Side-chain replacements in an antibody Fv designed against a Shewanella nuclease

An aspartate sits in the C-terminal tail of our target, a nuclease from Shewanella, and the third heavy-chain loop of our antibody gathers around it. Nearby, a strand and a helix offer the light chain a largely hydrophobic surface.

Here is the target: MSDAVWYLYMIRCRQGQLYTGITTDIARRFKEHQTGGAKAAKYLKGKGPLKLCYQEQVGNHSAALKREIVVKKLNKNAKLALIQSDAS

And here is the starting Fv: VH: EVQLVQSGAEVKKPGSSVKVSCKASGYTFTSYAISWVRQAPGQGLEWMGEIDPGTNEAYYAQKFQGRVTITADESTSTAYMELSSLRSEDTAVYYCARLLRRNPYVIDYWGQGTLVTVSS VL: NFMLTQPHSVSESPGKTVTISCTRSSGNIGSMSVQWYQQRPGSAPTTVIYRDDERPSGVPDRFSGSIDSSSNSASLTISGLKTEDEADYYCQSIDLSLTSIVFGGGTKLTVL

Computed backbone of the complex, before any changes:
């Protein structure tokens, strides 16, 4: 419990937009976004269907926050390259 | 080159246990999860569980919960699957498979398979 | 939890095109990546499609994947069929809530 592991994830929207987030529970967080209620990110509302297309284990919350900043600053092509690089 | 090399075939009696090894090479072992999949003769693929060697967390299919234990040894880059209380219907080829790190639950490489035969 | 349903068998002549379907029983097929595996007799499976429609290095471009949200299904299409394509084919998706991999029942492709 005290050693929660944080993940970074990306969601692809209907029109191809990429949203970046962090969480300790990807399944719960993705379902919250899909549902579109108060817990869903404002950016994602109305942009479904949503696809979970990327996940990365980061570590503690501080590391995840730092990683989120780095990934959010990437342009779309760089985010796509990150998603595709996993096959190597 | 990514390789997953599994231990050899085994013949087991009902009620015993089997432990299959899967030695990984050609990549950073702790960066990719290892999944275990079995296939009974003439049947389809059946997921058993997986381990993330980076966190040492294992996840199991409900059907195998309580009978399967999946472990990893970073020092030898080897994953293990142990199935206990063997029955004849556990006769199958057991595969290890590597999951992509950054794409949820995508398999990119398979081991060669290990035949486990359970007979009296 | 959901099932992935595939036809038990399909057959087609060399040089022709075959499509193998994979229908998800509940939830949205498009919410998680779909993979396809080829298994020749006596061999381990190999990945021929991942992330719905992408081919690993070494897989011929006559193999393609697609998603149809309206039928809640994925498809593997093999054009220019060759006798070496005769194999069992499995689709695979993910039940994220159970942290589990789900395989389809498999399709035996016969090339006649």
């Amino acid at each position: 419990m005290s050693d929660a592991v944080w993940y970074l994830y990306m969601i692809r929207c209907r029109q191809g937009q990429l949203y970046t987030g962090i969480t300790t529970d990807i399944a719960r967080r993705f379902k919250e976004h899909q549902t579109g209620g108060a817990k869903a990110a404002k950016y994602l509302k109305g942009k479904g269907p949503l696809k979970l297309c990327y996940q990365e284990q980061v570590g503690n919350h501080s590391a995840a926050l730092k990683r989120e900043i780095v990934v959010k600053k990437l342009n779309k092509n760089a985010k796509l390259a990150l998603i595709q690089s996993d096959a190597s | 080159e990514v390789q997953l090399v599994q231990s050899g075939a085994e013949v087991k009696k009902p009620g015993s246990s089997v432990k299959v090894s899967c030695k990984a090479s050609g990549y950073t072992f702790t960066s990719y999860a290892i999944s275990w999949v079995r296939q009974a003769p003439g049947q389809g693929l059946e997921w058993m569980g997986e381990i993330d060697p980076g966190t040492n967390e294992a996840y199991y299919a409900q059907k195998f919960q309580g009978r399967v234990t999946i472990t990893a040894d970073e020092s030898t880059s080897t994953a293990y699957m142990e199935l206990s209380s063997l029955r004849s219907e556990d006769t199958a080829v057991y595969y290890c498979a590597r999951l992509l790190r950054r794409n949820p639950y995508v398999i990119d490489y398979w081991g060669q398979g290990t035949l486990v035969t359970v007979s009296s | 939890n959901f099932m992935l349903t595939q036809p038990h068998s399909v057959s087609e002549s060399p040089g022709k095109t075959v499509t193998i379907s994979c229908t998800r029983s509940s939830g949205n097929i498009g919410s998680m990546s779909v993979q396809w595996y080829q298994q020749r007799p006596g061999s381990a499976p190999t990945t021929v499609i991942y992330r719905d429609d992408e081919r690993p290095s070494g897989v011929p471009d006559r193999f393609s994947g697609s998603i149809d949200s309206s039928s809640n299904s994925a498809s593997l299409t093999i054009s220019g069929l060759k006798t070496e394509d005769e194999a069992d084919y499995y689709c695979q998706s993910i039940d994220l809530s159970l942290t589990s991999i789900v395989f389809g029942g498999g399709t035996k492709l016969t090339v006649l």

Every structure and effect we discuss comes from computer prediction, with nothing measured. Numbering is sequential along each chain, and antibody residues are marked heavy or light.

That aspartate is target Asp86. At the start, heavy Leu100 rests against it, and the backbone of heavy residues 101 to 103 hydrogen-bonds to it. Light Ser31, Met32 and Leu96 surround target Leu52, while light Asp52 forms a salt bridge with target Lys51.

Our first mutant combines heavy Asn103→His with light Tyr50→Lys, and predicted affinity rises. In CDR-H3, the histidine keeps the hydrogen bond to the backbone of target Ile83 and adds packing against that residue. In the framework, light position 50 trades contact with target Ala87 for a salt bridge to Asp86. Light Arg51 now pairs with that aspartate too, as the heavy backbone lets go of it. Charge pairing and extra packing could both help, and we cannot separate them. This becomes the running best.

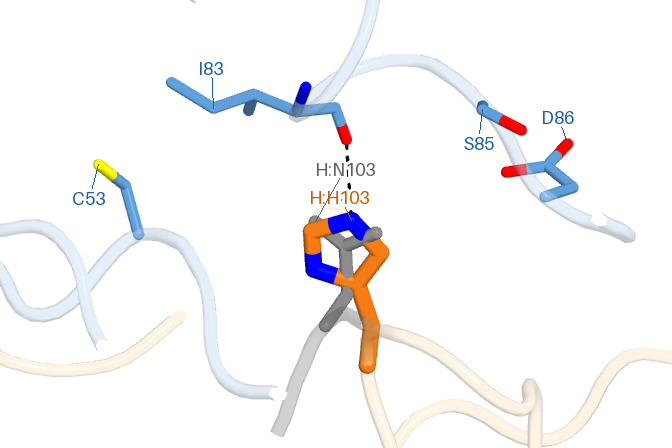
Heavy Asn103→His is shown near target Ile83 and Asp86, with the old side chain gray, the new one orange and target residues blue. Dashes in these pictures mark polar contacts in a single prediction; the text goes by what most predictions agree on, which may be fewer bonds.

Light Ser97→Met, in CDR-L3, is predicted to make little difference. Serine only grazes target Ala27, whereas methionine settles against it, and light Leu96 picks up contact with target Leu52. Perhaps the added packing merely pays for ordering a flexible side chain. We keep serine.

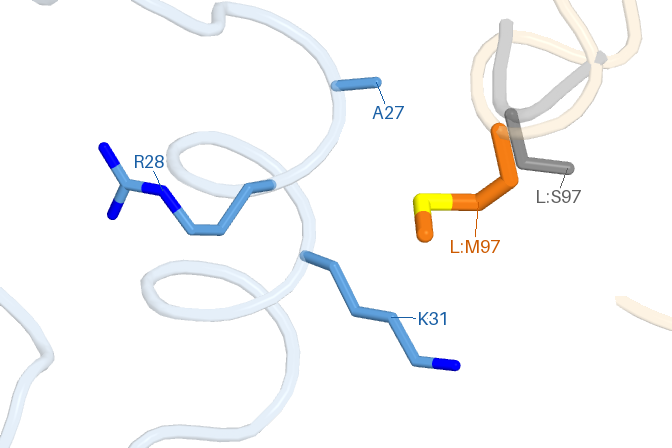
Light Ser97→Met appears beside target Ala27, Arg28 and Lys31.

For light Gly30→Val, in CDR-L1, the predicted effect is positive. Glycine hardly reaches target Leu50 and Lys51, but valine meets target Pro49, and light Leu96 again gains contact with target Leu52. A compact hydrophobic group plausibly suits the proline ring. Valine joins the running best.

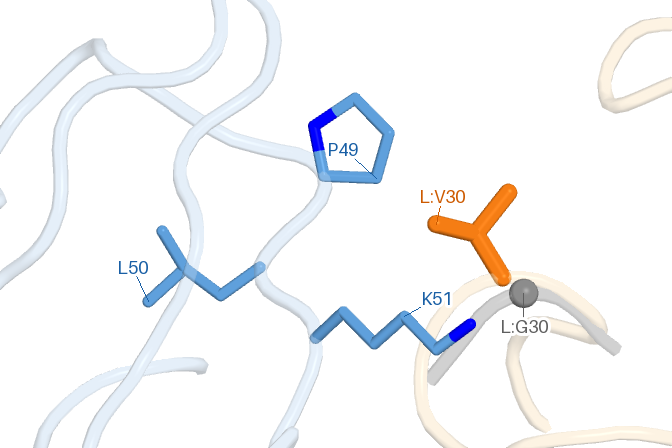
Light Gly30→Val is drawn with target Pro49, Leu50 and Lys51.

With heavy Arg102→Asn, in CDR-H3, predicted affinity falls sharply. Arginine lies against target Tyr54 and hydrogen-bonds to it, despite the like charge of target Arg67 nearby. Asparagine is probably too short to do both jobs, though the mutant has no reliable binding geometry to inspect. Arginine stays.

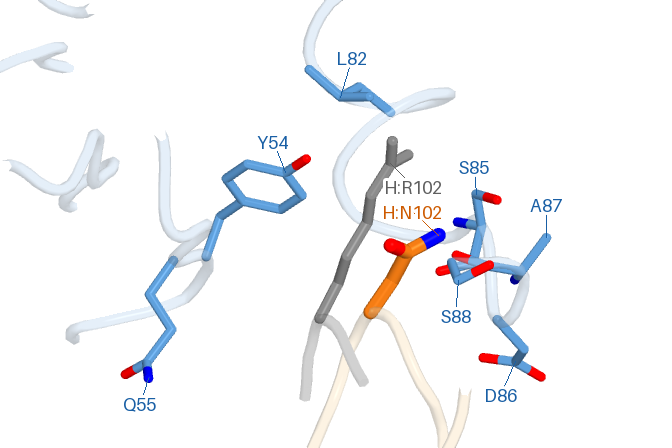
Heavy Arg102→Asn is overlaid on the earlier design's pose, near target Tyr54 and Gln55.

Together, light Met32→Trp and light Arg51→His are predicted to be very harmful. The CDR-L1 methionine ordinarily touches target Leu52, and the CDR-L2 arginine pairs with target Asp86. The mutant cannot be placed with confidence. Crowding by tryptophan, loss of the positive charge, or both could be responsible, and we keep neither replacement.

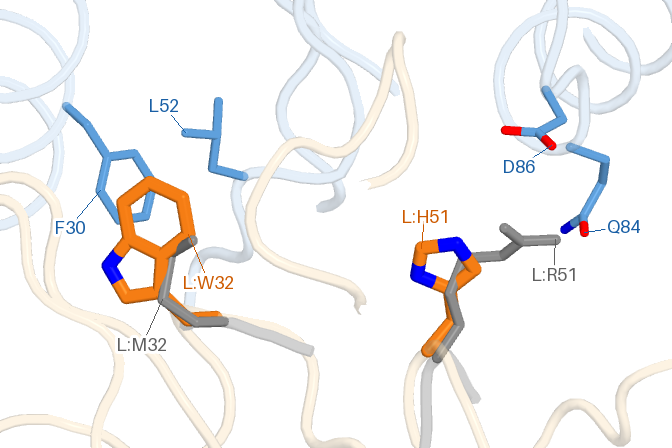
Light Met32→Trp and Arg51→His appear with target Phe30, Leu52, Gln84 and Asp86.

Next we pair heavy Arg101→Tyr with light Val30→Gly, and predicted affinity drops steeply. This removes the CDR-H3 arginine that leans on target Ser88 and the valine that covers target Pro49, leaving the pose uncertain. We already know glycine is the poorer option at light position 30, so we cannot assign the loss to tyrosine. The running best stands.

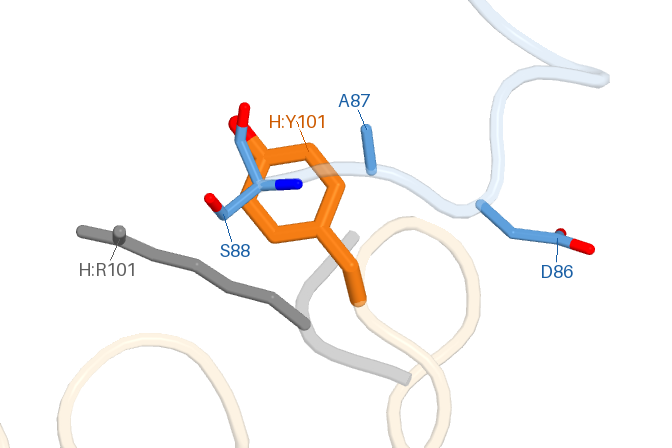
Heavy Arg101→Tyr is laid onto the earlier design's pose beside target Asp86, Ala87 and Ser88.

Heavy Arg102→Gln has a strongly negative predicted effect. Glutamine is longer than asparagine and can hydrogen-bond, yet no dependable pose emerges. This suggests that the contact with target Tyr54 needs more than polarity, perhaps arginine's reach or its flat, charged tip. We set glutamine aside.

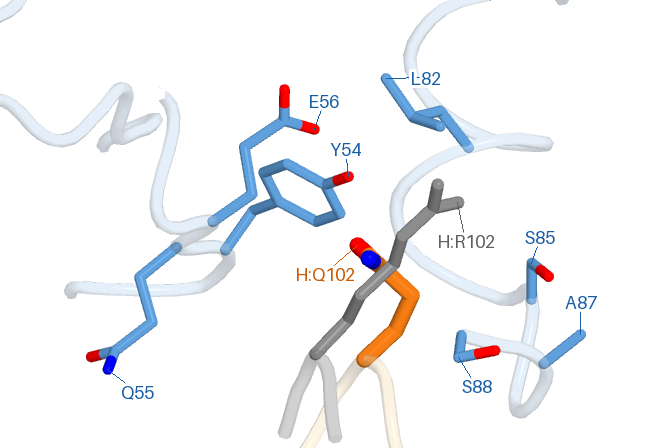
Heavy Arg102→Gln is superimposed on the earlier design's pose, with target Tyr54, Gln55 and Glu56.

When heavy Tyr32→Phe accompanies heavy Arg102→Tyr, predicted affinity falls a long way. The first replacement removes a hydroxyl from a CDR-H1 residue that only skims target Asp86 and Ala87. The second swaps the partner of target Tyr54 for a neutral ring. The other mutants at heavy position 102 make that the likelier cause, but the pose is unresolved and the effects are entangled. Neither is retained.

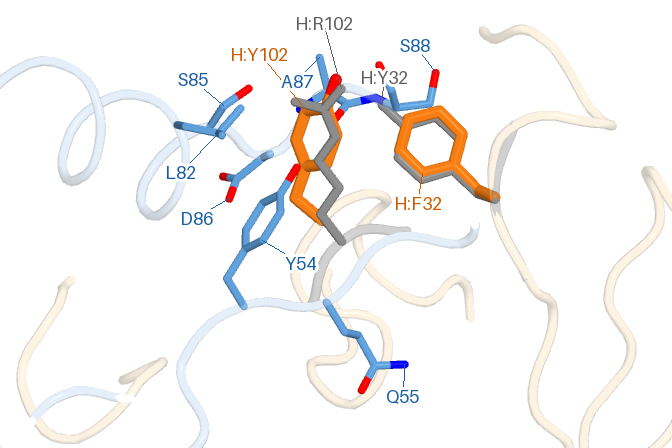
Heavy Tyr32→Phe and Arg102→Tyr are mapped onto the earlier design's pose near target Tyr54, Asp86 and Ala87.

Light Ser31→Gly is predicted to do serious harm. This CDR-L1 serine nestles against target Phe30 while its backbone hydrogen-bonds to that of target Leu52. Glycine could in principle keep the bond, but it removes the side chain and may loosen the loop. No convincing complex results, and serine remains.

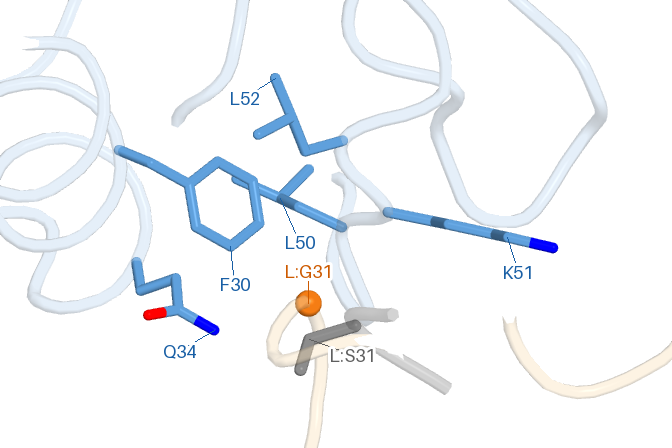
Light Ser31→Gly is shown with target Phe30, Gln34 and Leu52.

Now take heavy Arg102→Ile: the predicted effect is large and negative. Isoleucine offers hydrophobic surface, but its side chain cannot hydrogen-bond to target Tyr54, and the antibody's placement is again doubtful. Arginine seems to supply a combination of length, charge and hydrogen bonding that these substitutes lack, so it stays.

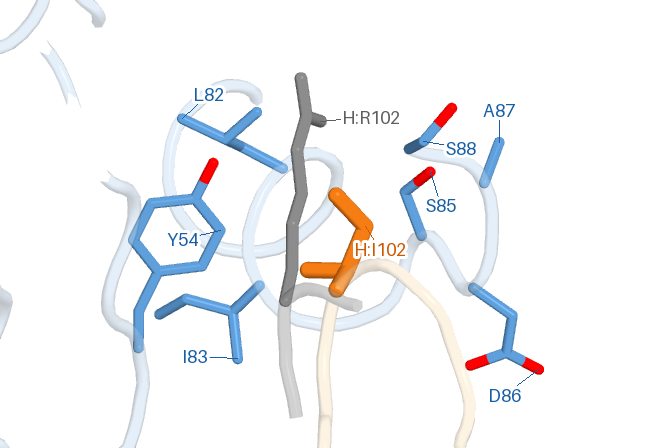
Heavy Arg102→Ile is set on the earlier design's pose among target Tyr54, Leu82 and Ser85.

Light Ser31→His lowers predicted affinity greatly. Yet histidine preserves the contact with target Phe30 and the backbone bond to Leu52, reaches target Gln34 and Pro49, and hydrogen-bonds to Gln34 and the Leu50 backbone. Its loop neighbours gain contacts too, although light Leu96 loses target Leu52. These contacts do not explain so large a fall. Taken with glycine, the result suggests a position suited to a small side chain, and we keep serine.

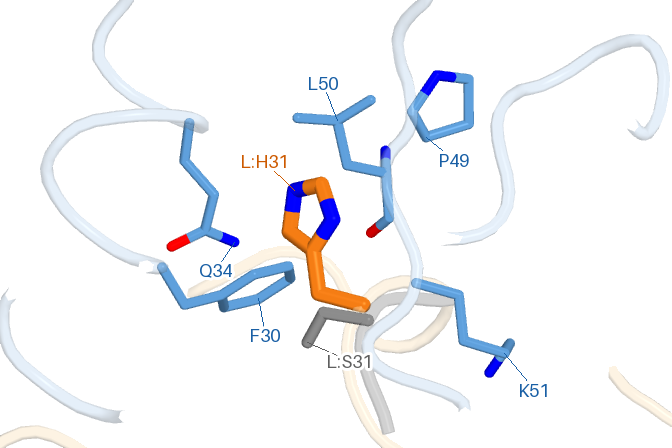
Light Ser31→His appears among target Phe30, Gln34, Pro49 and Leu50.

In CDR-L3, light Leu96→Tyr is predicted to be highly damaging. Leucine fits among target Ala27, Phe30 and Leu52. Tyrosine adds contact with target Ile26 and a hydrogen bond to Gln55, but gives up Phe30. A longer, rigid side chain with a polar tip may fit this hydrophobic patch poorly. Leucine is retained.

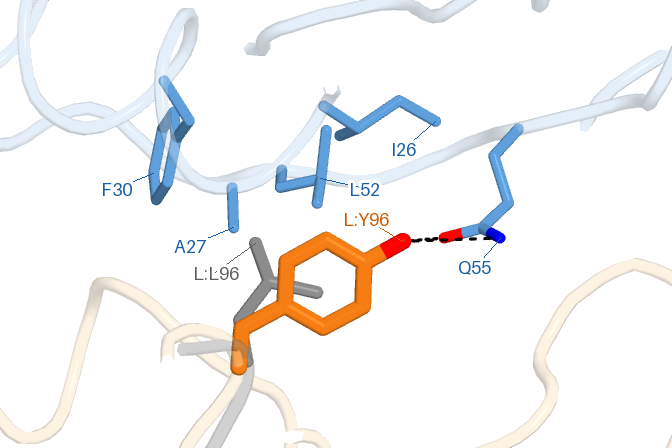
Light Leu96→Tyr is drawn with target Ile26, Ala27, Phe30, Leu52 and Gln55.

Heavy Tyr32→Trp leaves predicted affinity about level. Where tyrosine only brushes the tail, the larger ring lies against target Ala87 and Ser88, and heavy Arg102 gains a backbone hydrogen bond with target Gln55. Covering more of a potentially mobile chain end may be worth little. The running best is unchanged.

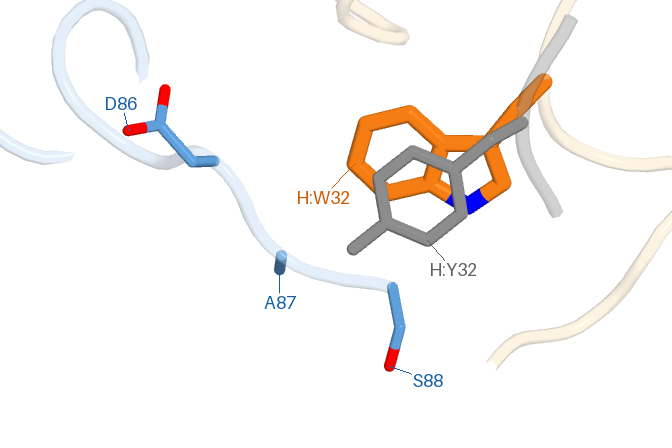
Heavy Tyr32→Trp is shown beside target Asp86, Ala87 and Ser88.

With light Thr99→Arg, predicted affinity rises. Neither side chain at this CDR-L3 position makes a lasting contact with the target, so the contacts offer no explanation. An influence on loop shape or overall charge is possible. We carry the arginine forward.

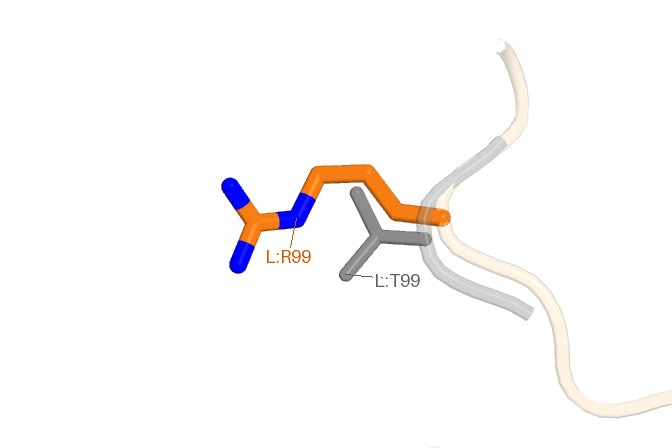
Light Thr99→Arg is shown with no target residue close enough to draw.

Heavy His103→Asn together with heavy Pro104→Val is predicted to be harmless, with no clear gain. Asparagine hydrogen-bonds to the backbone of target Ser85 in place of histidine's contacts with Ile83. Valine exchanges proline's contact with target Gln55 for Leu52, Cys53 and Tyr54, and CDR-H1 gains contacts with the tail. Gains and losses may cancel, and we adopt neither replacement.

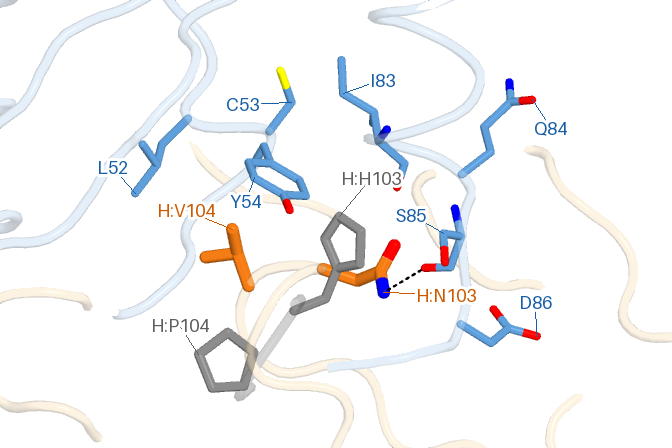
Heavy His103→Asn and Pro104→Val appear with target Leu52, Cys53, Tyr54, Ile83 and Ser85.

The best design of the series therefore carries heavy Asn103→His with light Gly30→Val, Tyr50→Lys and Thr99→Arg, and its predicted affinity is far above that of the start.

Here is its sequence: VH: EVQLVQSGAEVKKPGSSVKVSCKASGYTFTSYAISWVRQAPGQGLEWMGEIDPGTNEAYYAQKFQGRVTITADESTSTAYMELSSLRSEDTAVYYCARLLRRHPYVIDYWGQGTLVTVSS VL: NFMLTQPHSVSESPGKTVTISCTRSSGNIVSMSVQWYQQRPGSAPTTVIKRDDERPSGVPDRFSGSIDSSSNSASLTISGLKTEDEADYYCQSIDLSLRSIVFGGGTKLTVL

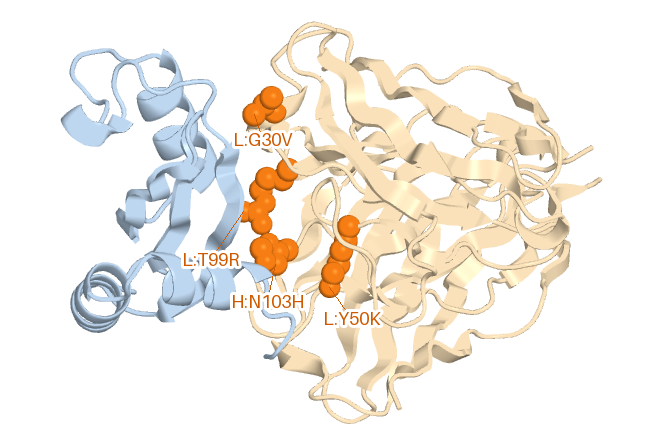
The whole final complex shows the target in pale blue and the antibody in pale orange, with side chains that differ from the start as orange spheres.

So what does this target want? The predictions favor arginine at heavy position 102, against target Tyr54, and a small serine at light position 31, touching target Phe30 and pairing with the backbone of target Leu52. They favor moderately sized hydrophobic side chains close by: light Leu96 among target Ala27, Phe30 and Leu52, light Val30 on target Pro49, and probably light Met32 on target Leu52.

Toward the tail, they favor light Lys50 opposite target Asp86 together with heavy His103 on target Ile83, although heavy positions 103 and 104 accept another pairing. Light Arg99 is favored for reasons we cannot see. They argue against neutral substitutes for heavy Arg102, glycine at light positions 30 and 31, and bulky rings at light positions 31 and 96, even when those rings bring new hydrogen bonds.